Target, a DegV family protein from Anaerolineae (possibly a single domain of it): MELVNSIRTRKKTIDRMLQLVEDGIGGRSPVRISVFHALANETAEELIGIALARFSPIECILSEISPVVGSHVGPGTVAIAYQAGG

Starting binder, a 123-residue nanobody numbered sequentially along its chain: QVQLQESGGGLVQAGGSLRLSCTASGRTDSIYLMGWFRQAPGKDREFVAAIRWRSGGTDNAGSVKGRFTISRDNAKNTVYLQMNSLKPEDTAVYYCAAYLVEVGLPATFRRYWGQGTQVTVSS

A model of the two together, with the target as the first chain:
């Protein structure tokens, strides 16, 4: 599993995250995706919807980061990890 | 789990229209997103269009934008793909797909396929 950008999320940042994931997948299959967030469920669900359509993963997991970890990375943080090929 | 049944495929001349339907049965309360993919001979299955089940938000592949419209009828658990201005390169088996969500910590989204319906566009 490769982690692509664990960064705080803004609207334009989602587009960049999705492009980095697409480049990393490189057309390989199957694709598995995990999305993590800190108090950013609405943003994470938007990312999930786009990722499901765009990357057609066989599985996608949505996890909320624990409150302790979330206070360190900051509210609004979204991260995406993927596994491709294999 | 969920069963997906496509219908509406067939033979049509270039420039024509077809409307595909896909009806879900089984665990339909867990549907998060439904959509259409297609597979032409010798090619990988590719994304066509999708609709988020609750919000109705849609996404279309660039190659079909402006020509294909996805819609839904939640009461019938059915998704539709209206295909206009069809081209020979749209010839493919069209597959209905659904992502079901298992709500939890973590929430998991899993993909299910229909059996496919053939669309053939002659020149």

The site comprises a target helix (E45 to A53), a loop (S56 to I58) and a strand (E59 to S63). The binder's CDR3 runs along the strand, with backbone hydrogen bonds from A107 to target L62 and from F109 to target C60. Binder Y32, F37 and F47 meet the helix and loop.

All structures and outcomes here are computed, and none has been tested experimentally. Each mutant is made from and compared with the reference, the best design so far.

## Mutant 1: Y99R

With Y99R in CDR3, predicted binding is weaker. Like tyrosine, arginine packs against target L52 and P57 and hydrogen-bonds to the P57 backbone. However, binder R110 loses its salt bridge to target E59, while binder F109 gains contact with target L62. A flexible, charged chain may suit this nonpolar patch less than a ring does.

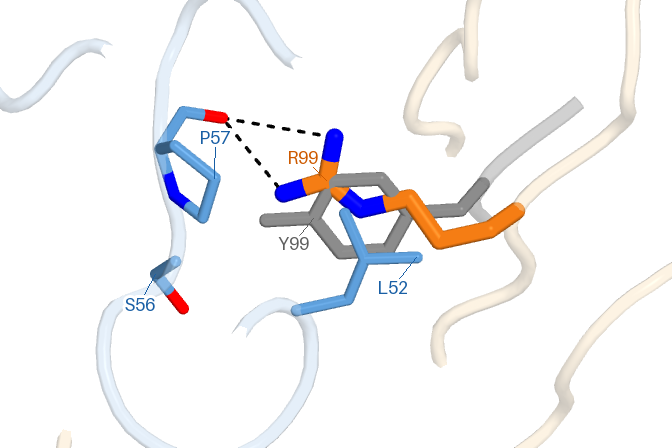
Y99R beside target L52, S56 and P57, with the old side chain gray, the new one orange and target residues blue. In every panel, a dashed line is a polar contact in that particular model; the discussion ignores those that don't recur across predictions.

## Mutant 2: P106K

P106K is expected to enhance affinity. Lysine lies against target I61 and S63 just as proline does, so the contacts do not explain the gain. Removing proline's backbone constraint may help CDR3 settle along the strand. This mutant becomes the reference.

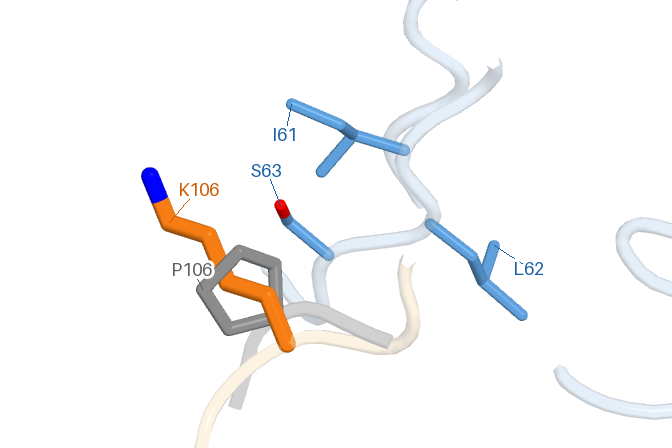
P106K with target I61, L62 and S63.

## Mutant 3: Y32M and Y99W

Combining Y32M and Y99W gives what is expected to be a much weaker binder. Both tyrosines rest on target L52 in the reference, and Y99 also holds P57. The mutant has no reliable pose, and neither replacement can be singled out.

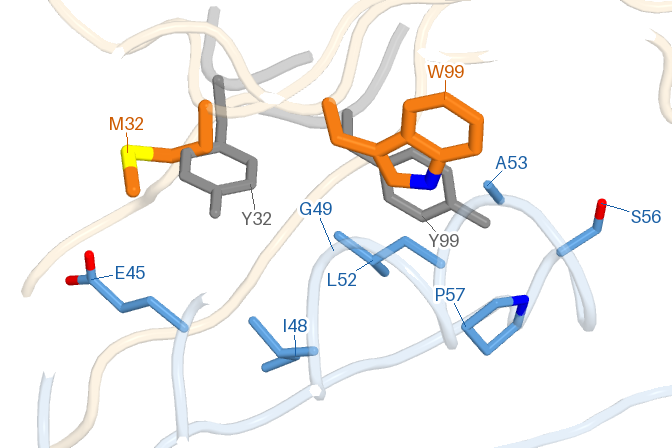
Y32M and Y99W near target E45, I48, L52 and P57.

## Mutant 4: V103R and T108V

The predicted effect of V103R with T108V is strongly positive. Binder V103 has no stable contact, whereas arginine reaches the helix and forms a salt bridge with target E45. At binder position 108, threonine lies against target E59 and valine against I61, a plausible hydrophobic match. Binder A107 also gains packing on target L62, while F109 leaves target L52. Either replacement may contribute, and both are carried forward.

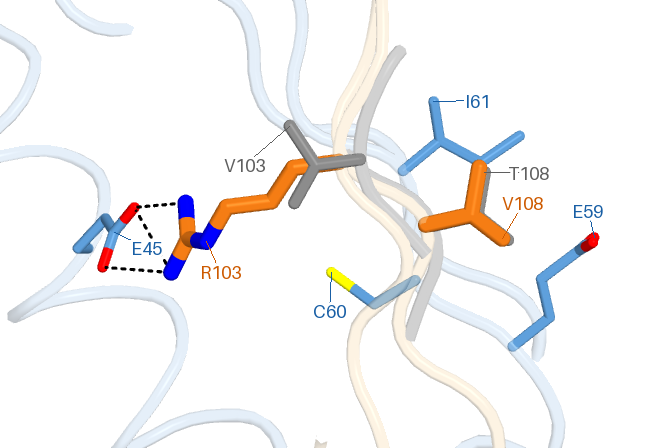
V103R and T108V with target E45, E59, C60 and I61.

## Mutant 5: R103Y

R103Y is predicted to be harmful. The salt bridge to target E45 disappears, and tyrosine finds no lasting contact in its place. This suggests that the position needs positive charge and reach, which bulk cannot replace. R103 stays.

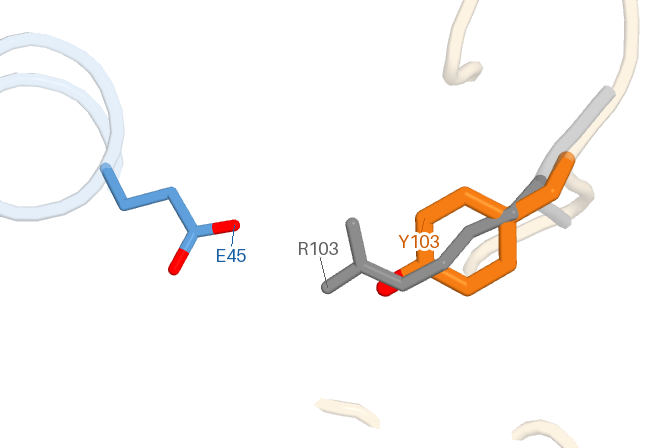
R103Y and target E45.

## Mutant 6: D29E

D29E, in CDR1, leaves predicted binding about the same. Neither acidic side chain engages the target consistently, so the added length has little to act on. The reference keeps D29.

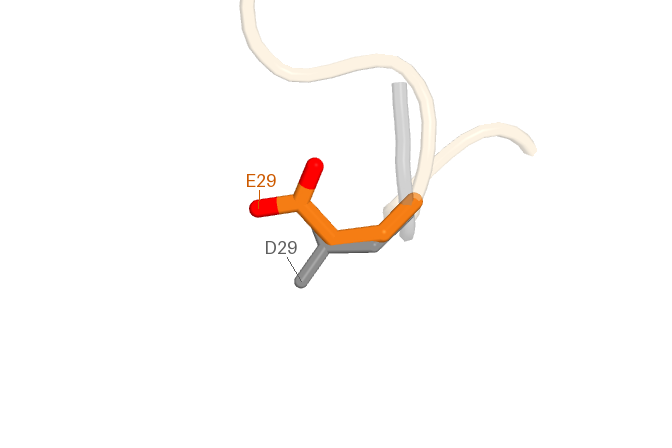
D29E, with no target residue near enough to be drawn.

## Mutant 7: Y99Q and F109L

Together, Y99Q and F109L are expected to reduce affinity sharply. They remove the rings that cover target L52 and P57 (binder Y99) and target I48 and C60 (binder F109). No dependable pose emerges, perhaps because too much nonpolar packing is lost.

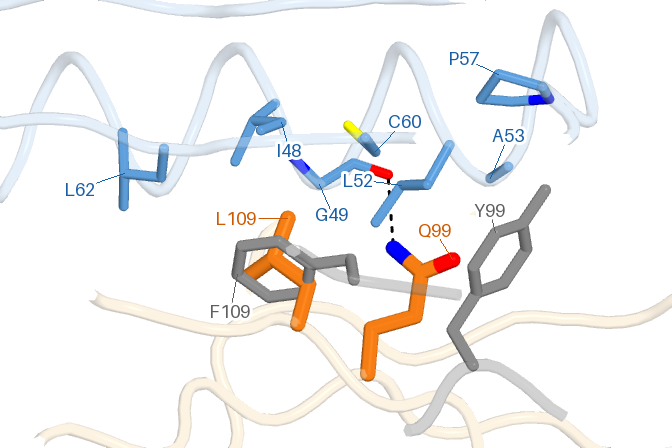
Y99Q and F109L near target I48, L52, P57 and C60.

## Mutant 8: A107L

The A107L mutant is expected to be a weaker binder. Leucine preserves both the backbone hydrogen bond and the packing with target L62. Elsewhere, binder F109 regains target L52, but R103 loses its salt bridge to target E45. The larger side chain may shift CDR3 enough to break that pairing.

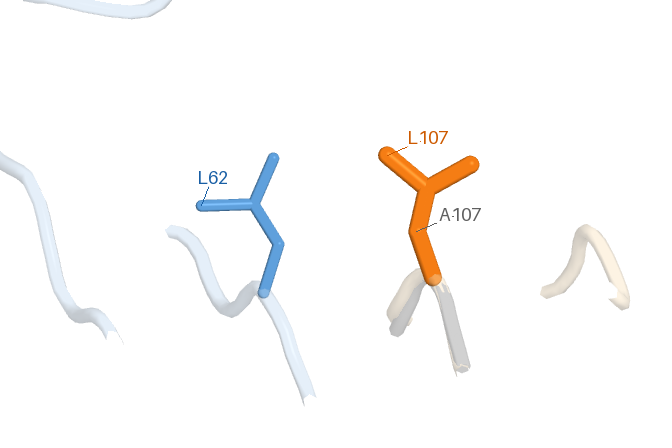
A107L against target L62.

## Mutant 9: R52K and Y99E

For R52K with Y99E, predicted binding is far weaker, and the pose is uncertain. Binder R52, in CDR2, only grazes target E46, G49 and I50, and lysine keeps its charge. Placing glutamate where Y99 meets nonpolar target L52 and P57 seems the likelier cause, although the pair does not establish this.

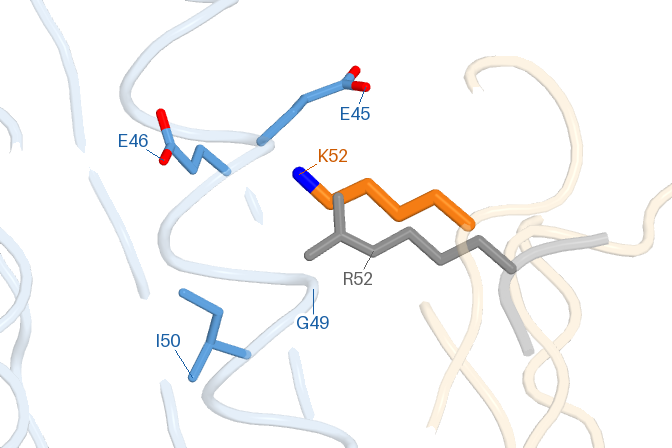
R52K near target E45, E46, G49 and I50.

## Mutant 10: R52E and Y99F

R52E plus Y99F has a large negative predicted effect. The binder adopts a different pose, in which E52 contacts target G70 and hydrogen-bonds to the S71 backbone, and F99 lies on target F36 and A81. Phenylalanine lacks the hydroxyl that presumably bonds to target P57, and glutamate reverses a charge near target E46. Either could disfavor the original pose.

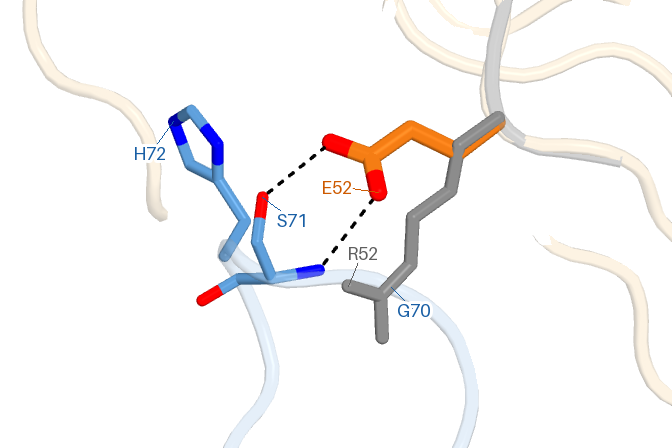
R52E near target G70, S71 and H72, with the old binder laid onto the new pose.

## Mutant 11: Y32F and R111Q

Predicted binding is stronger with Y32F and R111Q. Binder F32 stays on target L52 but gives up tyrosine's hydrogen bond to the E45 backbone. Binder Q111 keeps arginine's hydrogen bonds to target S56 and the I58 backbone, as well as its packing on I58, and adds contact with P57. Binder L33 now meets target G49. A closer fit may explain the gain, which cannot be assigned to one replacement. This mutant is the new reference.

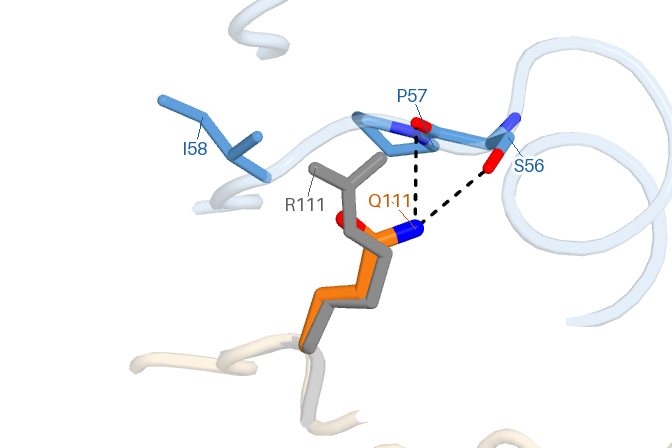
R111Q with target S56, P57 and I58.

## Mutant 12: F109L

F109L alone is predicted to be very harmful. Leucine keeps the backbone bond and packing with target C60 but does not reach I48, and binder A107 loses its packing on target L62. New contacts from binder F32 to target I48 and from binder L33 to target L52 do not compensate. The ring appears necessary to fill the space between helix and strand.

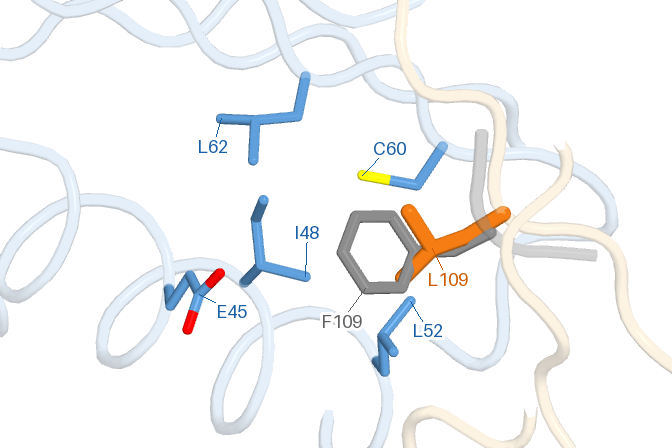
F109L among target I48, L52, C60 and L62.

## Mutant 13: R52Q and F109L

Pairing R52Q with F109L is expected to reduce affinity greatly. The model cannot place this binder with confidence. Losing the ring against target I48 and C60 is costly by itself in mutant 12, so this result says little about glutamine at binder position 52.

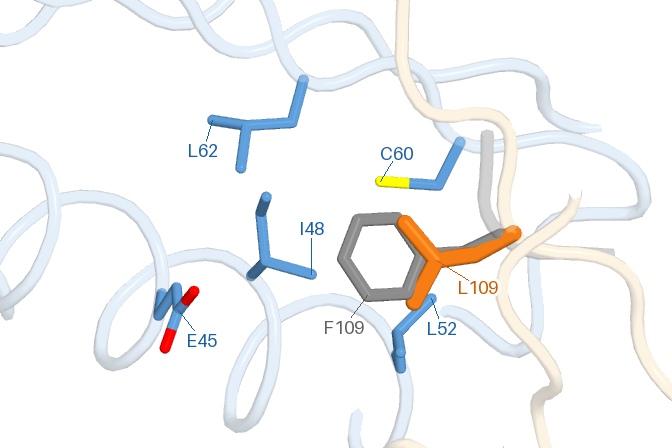
F109L near target E45, I48, L52, C60 and L62.

## Mutant 14: L33G and V108A

With L33G and V108A, the predicted effect is strongly negative. Glycine loses binder L33's contact with target G49. Alanine only brushes target C60 and I61, whereas valine packs on E59 and I61. Binder Y99 also releases target P57, F37 moves from target S56 to A53, and F109 picks up target L52. Shrinking both side chains seems to unsettle the wider interface.

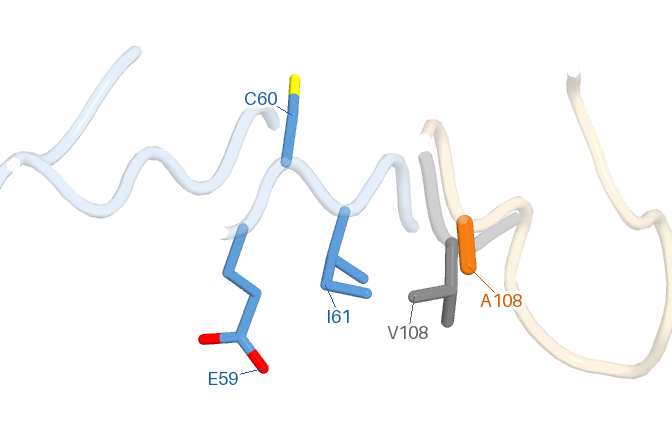
V108A beside target E59, C60 and I61.

## Mutant 15: Y99V and A107M

A mutant carrying Y99V and A107M is expected to be a far weaker binder. It yields no trustworthy pose. Valine is probably too short to span target L52 and P57, and methionine may crowd target L62, but their effects cannot be separated.

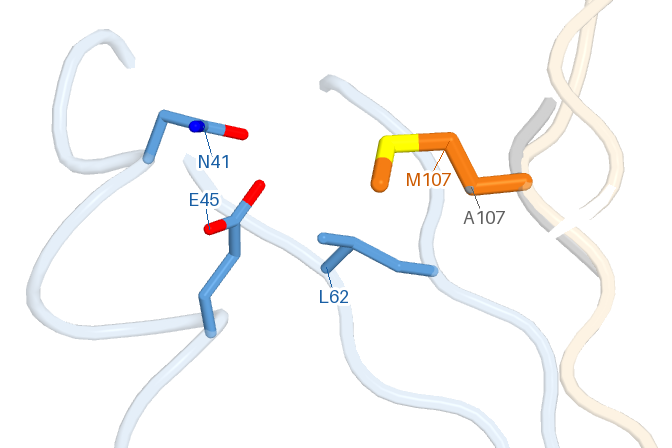
A107M near target N41, E45 and L62.

## Mutant 16: R103F and Q111Y

R103F with Q111Y makes predicted binding much weaker, and no pose is well supported. Phenylalanine cannot form the salt bridge to target E45, and tyrosine may fit poorly where glutamine hydrogen-bonds to target S56. Their separate costs are unknown.

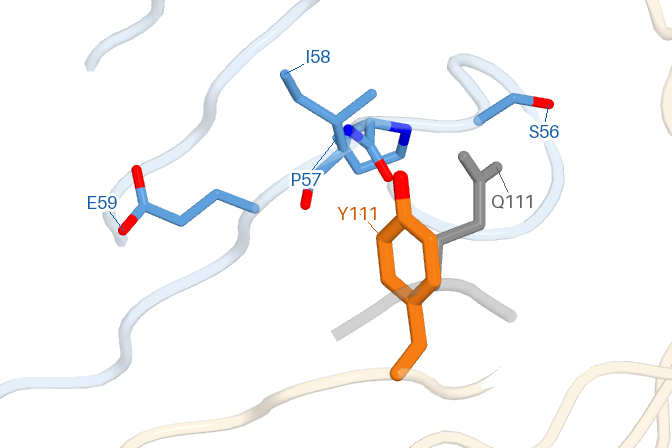
Q111Y with target S56, P57, I58 and E59.

## Final design

The best design is mutant 11, which carries Y32F, V103R, P106K, T108V and R111Q. Its interface is modelled with confidence, and it is expected to be a much stronger binder than the starting nanobody.

Final sequence: QVQLQESGGGLVQAGGSLRLSCTASGRTDSIFLMGWFRQAPGKDREFVAAIRWRSGGTDNAGSVKGRFTISRDNAKNTVYLQMNSLKPEDTAVYYCAAYLVERGLKAVFRQYWGQGTQVTVSS

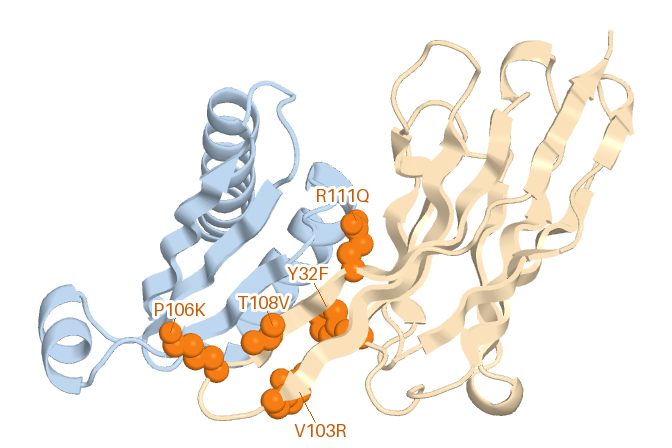
The final complex, with the target pale blue, the binder pale orange and side chains that differ from the start as orange spheres.

The predictions favor a CDR3 whose backbone pairs with target I58, C60 and L62 through binder positions 111, 109 and 107. Binder F109 supplies a ring against target I48 and C60, and Y99 covers target L52 and P57 while hydrogen-bonding to the P57 backbone. Binder R103 and R110 pair with target E45 and E59. Small A107 suits target L62, and lysine is preferred to proline at binder position 106. Binder F32, L33, V108 and Q111 complete the favored interface, though the evidence for them comes only from paired replacements.

The predictions disfavor leucine at binder position 109, extra bulk at 107, an aromatic residue in place of R103, and shrinking L33 and V108 together. Every mutant that replaces Y99 is also predicted to bind more weakly, although only Y99R tests that position alone.